# Shaping a minibinder for a Corynebacterium transcription activator

A tryptophan stands among small glycines in one helix of the target, a Corynebacterium transcription activator and effector binding protein. The binder facing it is a 63-residue minibinder. Nothing here has been tested at the bench: structures and binding effects alike are computed.

Target sequence: MEISEPFVFPAHVAIAIREDVPIVEVGDFFSRSYELLGEVLGRAQAVPVAVRGYYFSAPSATLDVTAAFVIDPAARTRVAELVPEYSSRGVEILEFAETRAIKTELTGGYEQLGGAWGEFCTLIARAGYEAGEWTCEDYLTMPSEVPVDEVRTDLYSAII

Starting binder: MSRKEEIVQEIFDEVERNPDMTEEEVVEYARQFRDEFDDDEHEAVVFFVLFFWGFLQARRARQ

Folding the sequences together gives this model.
């Protein structure tokens, strides 16, 4: 696996659902979360800039996971006006400050992600960088839209 | 805590107790419990235990 040089990851804003989820429920969590977030964006007449999963902690048997749609700045006000109607179901606005990050690019099905994260984390540490506040999966393709061997996922690790 | 959750916790605890496990050994340990999960659940267990294992390897590399 090849990892990038450190680069500046821009500040951005997402509509998101963040929960502590048992591992066996994580697939259902992402499915229901993106469905609800998609409803909000549909009502706001907005299209997501990116579809991502964020992790704010080391993995454990219960995961601190976040399903997120990155919001176009032009749509932020329309989206934010709807969020109060959905806040009891966990919908919130998340703001991400500009930070340094490292990237790796993956092609292939999601079954590769566990091993890829393991290698990515090891390579970052061997290069002498410290983990920052989050890691992220950026889903560039939908699995239903391409053959499984053409599925593209970018991994990012924020660094200090 | 459900039986599935207890098994997941045990898999994570074993990996944490055994820092010299290889990636292949981690996967093989998780596979011993394969019959306790459906296919999607077991794929998720393997995914996140490897992610956790990678985090542990990164921590050791900094020592």
């Amino acid at each position: 696996m090849e990892i990038s040089e450190p680069f500046v990851f821009p500040a951005h804003v997402a509509i998101a659902i963040r929960e502590d989820v048992p591992i066996v429920e994580v697939g259902d969590f992402f499915s229901r979360s993106y469905e609800l977030l998609g409803e909000v964006l549909g009502r706001a007449q907005a299209v997501p800039v990116a579809v991502r999963g964020y992790y704010f902690s080391a993995p454990s048997a219960t995961l601190d996971v976040t399903a997120a749609f990155v919001i176009d700045p032009a749509a932020r006000t329309r989206v934010a006006e709807l969020v109060p109607e959905y806040s009891s179901r966990g919908v919130e606005i998340l703001e991400f400050a500009e930070t340094r990050a490292i990237k790796t690019e993956l092609t292939g099905g999601y079954e590769q992600l566990g091993g890829a994260w393991g290698e990515f984390c090891t390579l970052i540490a061997r290069a002498g960088y410290e983990a920052g506040e989050w890691t992220c999966e950026d889903y560039l393709t939908m699995p239903s839209e391409v053959p499984v061997d053409e599925v593209r996922t970018d991994l990012y690790s924020a660094i200090i | 805590m459900s039986r599935k959750e207890e098994i997941v916790q045990e898999i994570f605890d074993e990996v944490e107790r055994n820092p010299d496990m290889t990636e292949e050994e981690v996967v093989e340990y998780a596979r011993q419990f394969r019959d306790e999960f459906d296919d999607d659940e077991h794929e998720a267990v393997v995914f996140f235990v490897l992610f956790f294992w990678g985090f542990l390897q990164a921590r050791r590399a900094r020592q």

The tryptophan is the target's Trp117. Each variant changes the binder and is compared with the template, the best design so far.

## Phe51Trp

Problem: What does a larger aromatic ring do midway along the binder's third helix?

Solution: Phe51Trp is predicted to improve binding and becomes the template. Like phenylalanine, tryptophan rests against the target's Tyr55, Pro59 and Trp117, and its broader ring probably fills this space more fully. Backbone hydrogen bonds also appear from binder Trp51 to target Gly114 and from binder Gly54 to target Thr122.

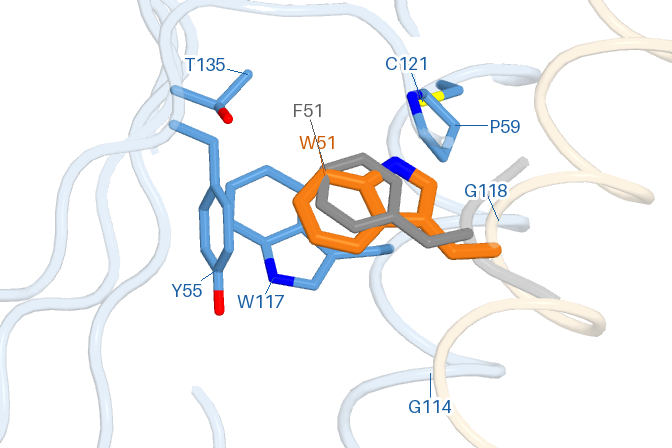
Phe51Trp, with the old side chain gray, the new one orange and target residues, including Tyr55, Pro59 and Trp117, blue. Throughout, dashed lines are the polar contacts of just the one model drawn; the discussion ignores those that don't recur across predictions.

## Glu41Gln

Problem: Does removing a charge early in the third helix matter?

Solution: Glu41Gln is predicted to be harmless, and the template stays. Both side chains lean on the target's Val24, a nonpolar contact with no apparent need for charge.

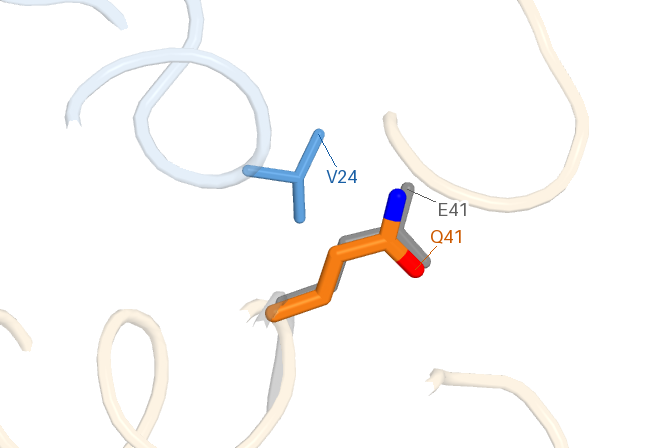
Glu41Gln beside target Val24.

## Trp51Met

Problem: How does a flexible chain compare with the ring at position 51?

Solution: Trp51Met is expected to reduce affinity sharply and is dropped. Methionine still reaches the target's Tyr55, Pro59 and Trp117, but the backbone bonds to Gly114 and Thr122 disappear. A slender chain probably covers these rings less well than a flat, rigid one.

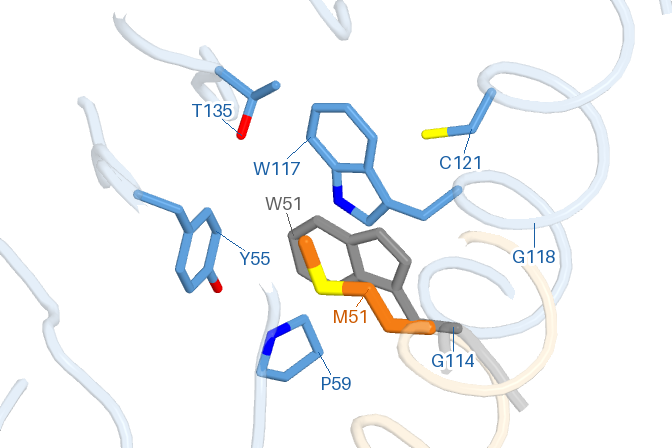
Trp51Met among target Tyr55, Pro59, Gly114 and Trp117.

## Trp51Leu and Phe52His

Problem: What happens with leucine and histidine at these neighboring binder positions?

Solution: The pair is predicted to impair binding severely and is discarded. No reliable bound arrangement emerges, so new contacts cannot be read. Leucine removes the ring facing the target's Trp117, while histidine brings polarity to a position that touched Pro59. Either could be responsible.

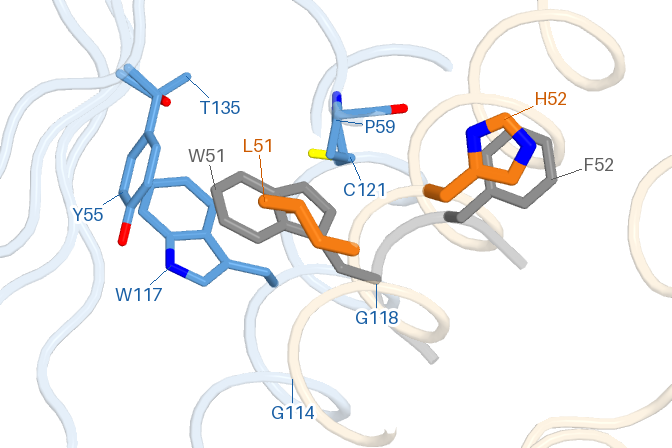
The site of Trp51Leu and Phe52His, with target Tyr55, Pro59 and Trp117.

## Ala58Tyr

Problem: What follows from a bulky residue late in the third helix?

Solution: This variant is predicted to bind far worse and is set aside. Alanine touches the target's Cys121. Tyrosine also reaches Ala125, Glu130 and Ala131 and hydrogen-bonds to the backbone of Tyr129 and Ala131, while the binder's Gly54 loses its bond to target Thr122. The added contacts do not explain the result; perhaps the ring keeps the helix from settling closely.

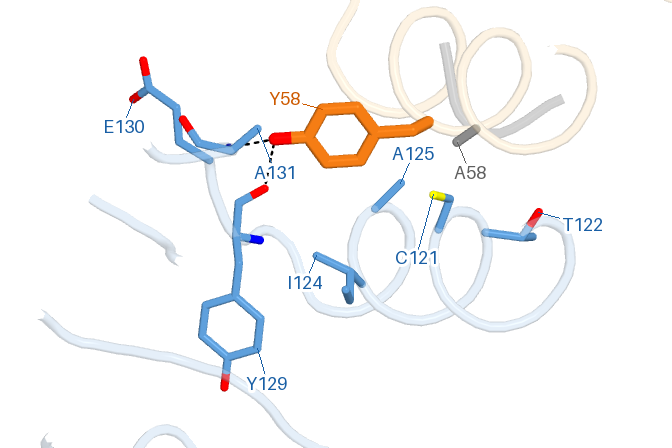
Ala58Tyr near target Cys121, Ala125, Tyr129 and Ala131.

## Phe47Arg and Leu50Met

Problem: How do a positive charge and a more flexible chain fare in the third helix?

Solution: Together they are expected to leave affinity about the same, so the template stands. Phe47 lies against the target's Leu113, Gly114 and Trp117. Arginine keeps Leu113, hydrogen-bonds to Tyr55 and forms a salt bridge with Glu137. Binder Met50 rests on target Gly114, which leucine only grazes. The polar gains may offset the lost ring packing, though neither change is isolated.

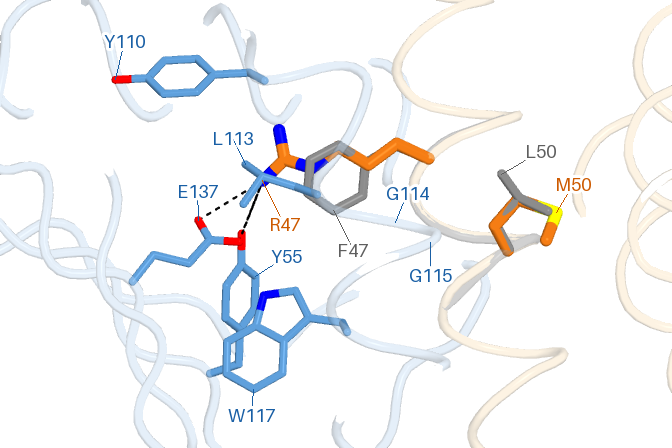
Phe47Arg and Leu50Met with target Tyr55, Leu113, Gly114, Trp117 and Glu137.

## Glu41Thr

Problem: What does a short, branched side chain do at position 41?

Solution: Glu41Thr is predicted to make little difference and is not kept. Threonine touches the target's Val24, as glutamate and glutamine do. The binder's Gly54 bond to target Thr122 vanishes here too, suggesting that it is dispensable.

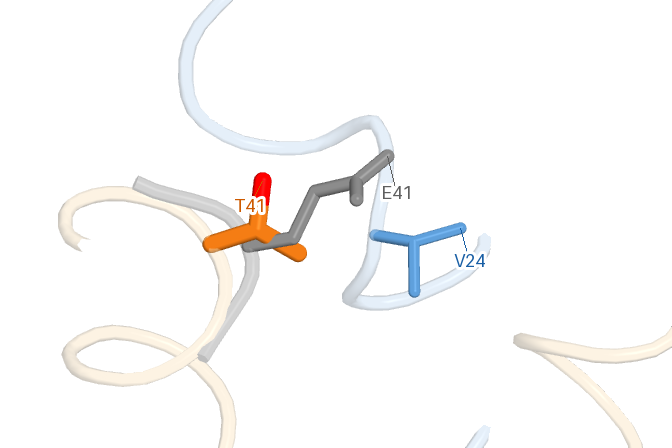
Glu41Thr next to target Val24.

## Phe12Val

Problem: What is the effect of a smaller hydrophobic residue in the binder's first helix?

Solution: Phe12Val is predicted to be very harmful and is rejected. Phenylalanine contacts the target's Ile23 and Ser60; with valine, the complex cannot be modelled with confidence. The shorter side chain may leave a gap at the interface or loosen the binder's own fold.

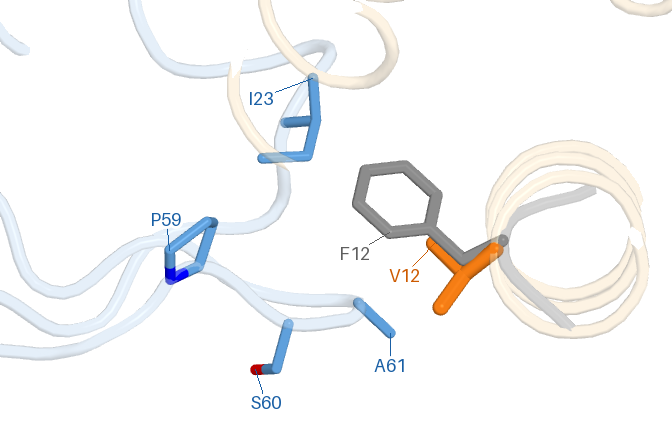
The site of Phe12Val, with target Ile23, Pro59, Ser60 and Ala61.

## Phe37Trp

Problem: What comes of enlarging the ring in the loop before the third helix?

Solution: Predicted binding is essentially unchanged, as is the template. Either ring rests on the target's Val24. Contact with target Ile23 is gained by binder Ala44 and lost by binder Val8, so the extra bulk seems merely to rearrange the packing.

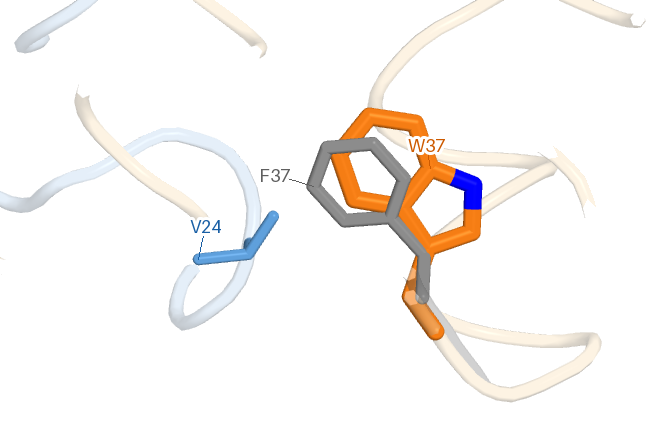
Phe37Trp alongside target Val24.

## Phe48Trp

Problem: How does the same substitution fare at position 48, in the third helix?

Solution: Phe48Trp is expected to reduce affinity greatly and goes no further. Phenylalanine nestles among the target's Ile23, Val26, Tyr55 and Leu63. Tryptophan trades Val26 for Pro59, and the binder's Val8, Phe47 and Phe55 lose their contacts with target Ile23, Trp117 and Pro59, respectively. The fused rings appear too wide for this pocket.

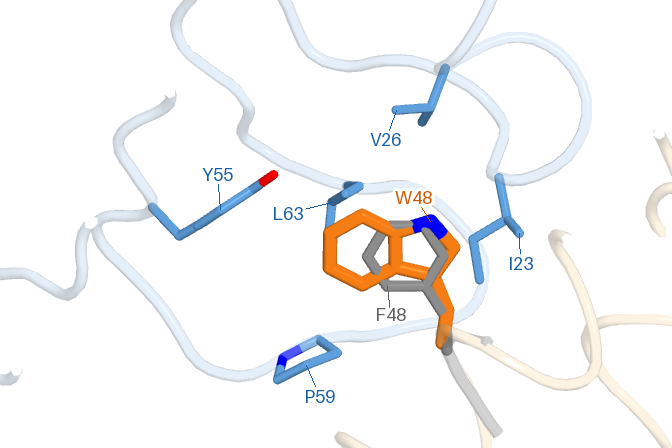
Phe48Trp among target Ile23, Val26, Tyr55, Pro59 and Leu63.

## Val45Thr and Phe47Asp

Problem: What results from adding a hydroxyl and an acid to the third helix?

Solution: The variant is predicted to bind worse and is not adopted. Position 45 only brushes the target's Ile23 and Val24 with either residue. Asp47 keeps target Gly114 but loses Leu113 and Trp117, and binder Glu43 comes close to the like-charged target Glu111. An acid may be unwelcome near the target's Glu111 and Glu137, but the changes are not tested separately.

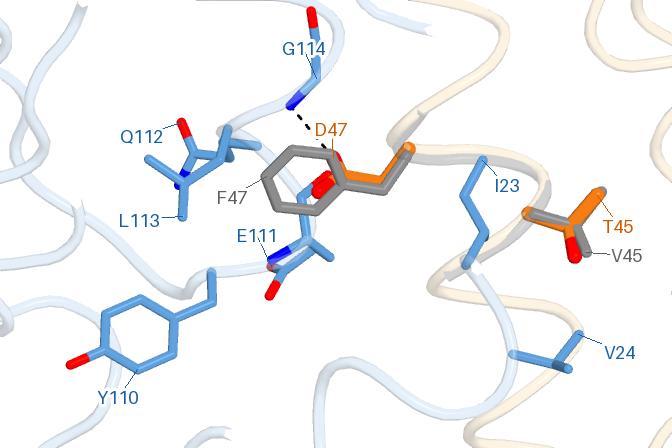
Val45Thr and Phe47Asp with target Ile23, Val24, Glu111, Leu113 and Gly114.

## Phe48Tyr

Problem: What does a hydroxyl on the ring at position 48 do?

Solution: Phe48Tyr is expected to enhance affinity, and it joins Trp51 in the new template. Tyrosine keeps the packing against the target's Ile23, Val26, Tyr55 and Leu63 and adds a hydrogen bond to Tyr55. It probably succeeds by supplying a polar partner without widening the ring. The binder's Gln9 and Phe12 also gain contact with target Ala61.

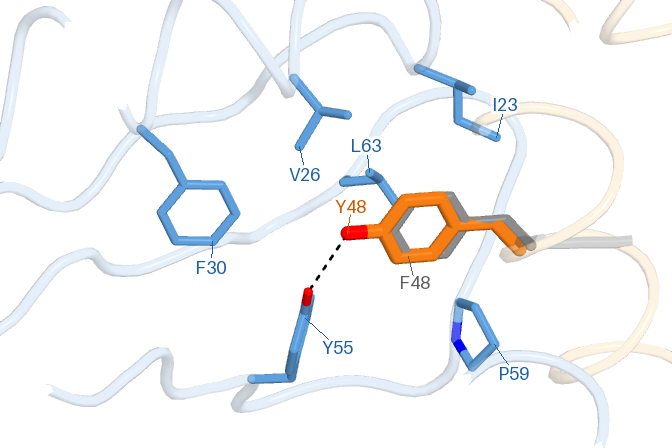
Phe48Tyr among target Ile23, Val26, Phe30, Tyr55 and Leu63.

## Phe52Leu

Problem: How does an aliphatic side chain perform at position 52?

Solution: Phe52Leu is predicted to impair binding, so phenylalanine stays. Its ring lies on the target's Pro59, which leucine hardly reaches. Aromatic faces stack well on proline, and a new hydrogen bond from binder Glu43 to the backbone of target Glu111 apparently cannot compensate.

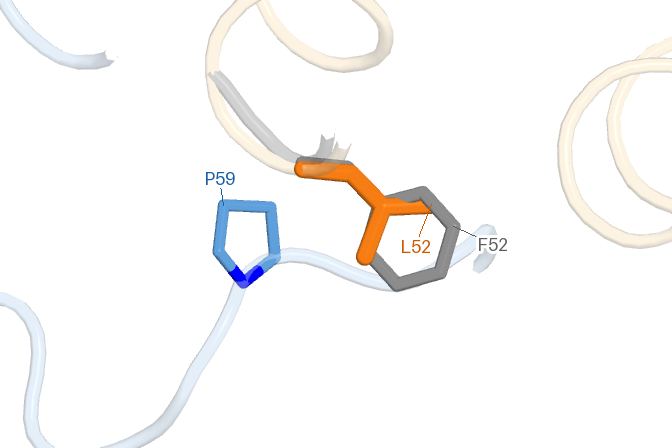
Phe52Leu beside target Pro59.

## Lys4Tyr

Problem: What does an aromatic residue do near the start of the first helix?

Solution: The prediction is much worse binding, and the change is dropped. Lysine has no lasting contact with the target, whereas tyrosine touches Val24. That does not account for the loss; the lysine may matter to the binder's own structure or charge balance.

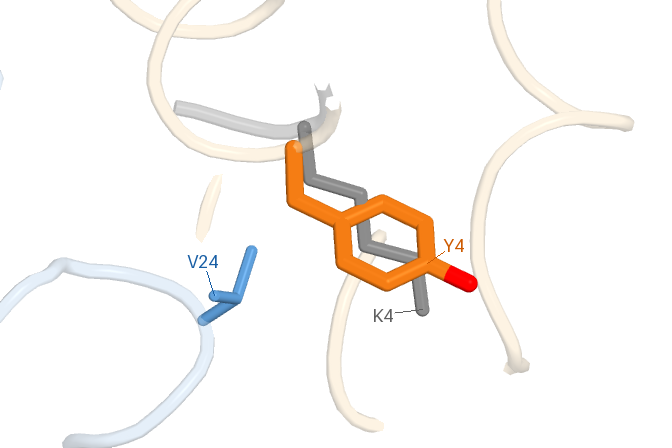
Lys4Tyr near target Val24.

## Arg62Met

Problem: Does the charge near the binder's C-terminus matter?

Solution: Arg62Met is predicted to be harmless but brings no gain, and arginine remains. Methionine preserves the packing on the target's Ala125 and gives up the hydrogen bond to the backbone of Tyr129, which therefore seems to contribute little.

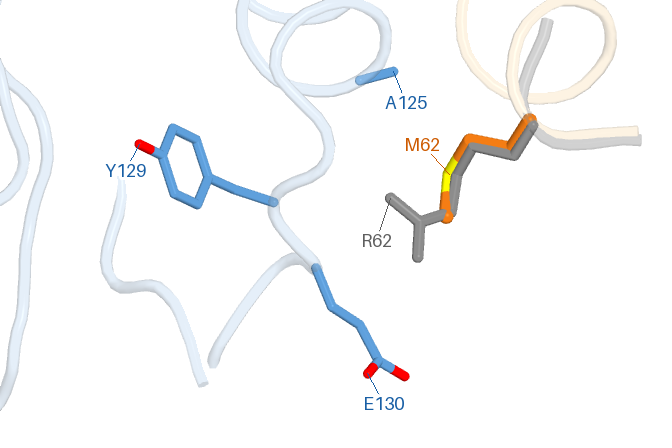
Arg62Met with target Ala125, Tyr129 and Glu130.

## Phe55Tyr

Problem: What does a hydroxyl do on the binder's Phe55, in the third helix?

Solution: Expected affinity barely moves, and the template is retained. Both rings contact the target's Ala58. Unlike at position 48, the hydroxyl finds no hydrogen-bond partner on the target, which may be why it adds nothing.

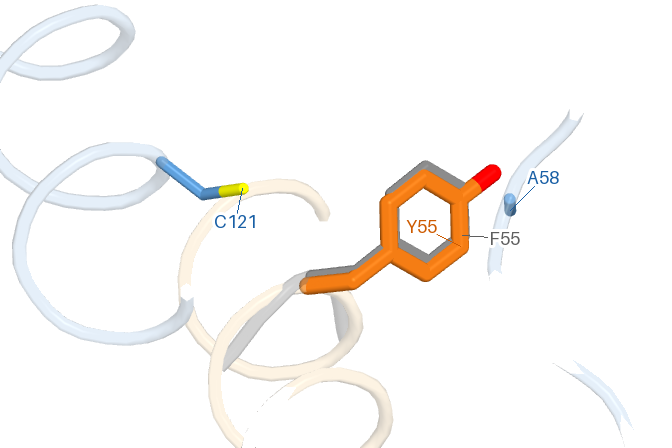
Binder Phe55Tyr near target Ala58 and Cys121.

## Phe47Thr and Ala61Leu

Problem: What happens when the third helix loses bulk at position 47 and gains it near the end?

Solution: The pair is predicted to improve binding, and both changes are kept. Thr47 maintains contact with the target's Leu113 and Gly114 but not Trp117. The binder's Ala61 has no stable contact, while Leu61 lies against target Thr122, Ala125 and Arg126. This extended packing is a plausible source of the gain, although neither change is tested alone.

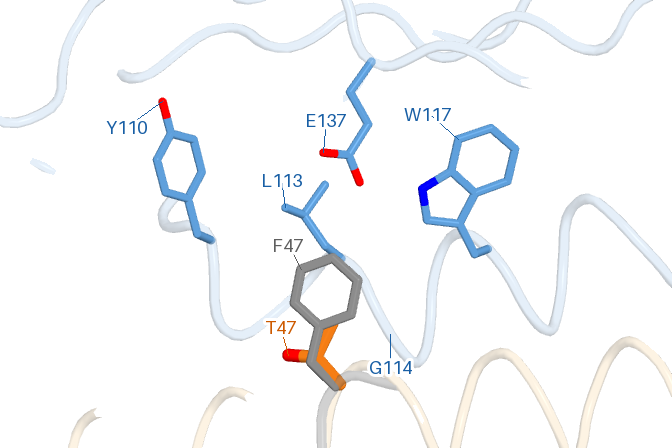
Phe47Thr with target Tyr110, Leu113, Gly114, Trp117 and Glu137.

## The resulting design

The best design carries Phe47Thr, Phe48Tyr, Phe51Trp and Ala61Leu. Its interface is modelled with confidence, and it is predicted to bind far better than the starting binder.

Final binder: MSRKEEIVQEIFDEVERNPDMTEEEVVEYARQFRDEFDDDEHEAVVTYVLWFWGFLQARRLRQ

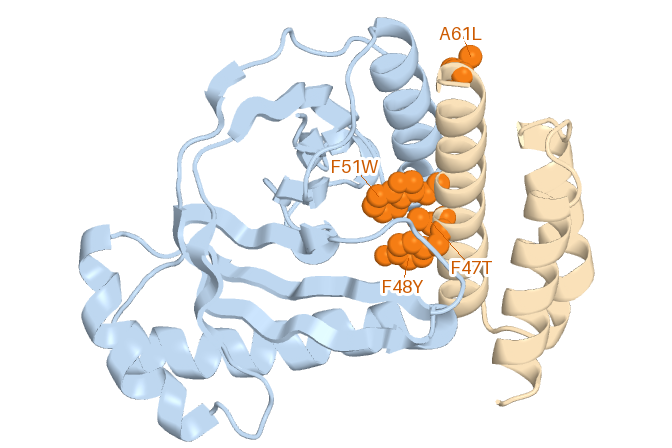
The final complex, with the target pale blue, the binder pale orange and side chains that differ from the start as orange spheres.

## What this target wants

The predictions favor an aromatic core on the binder's third helix. Position 51 does best with tryptophan against the target's Tyr55, Pro59 and Trp117. Position 48 prefers tyrosine, which fits the pocket of target Ile23, Val26 and Leu63 and hydrogen-bonds to Tyr55. Phenylalanine is favored at 52, over target Pro59, and at 12, against target Ile23 and Ser60.

Around that core, the predictions favor a small residue at binder position 58, and threonine at 47 together with leucine at 61. Binder positions 37, 41, 55 and 62 tolerate the substitutions tried.

They argue against shrinking the rings at 12, 51 or 52, against tryptophan at 48, against tyrosine at 4 or 58, and against aspartate at 47 paired with threonine at 45. Added contacts alone are a poor guide to predicted affinity here; how well a side chain fits appears to matter more.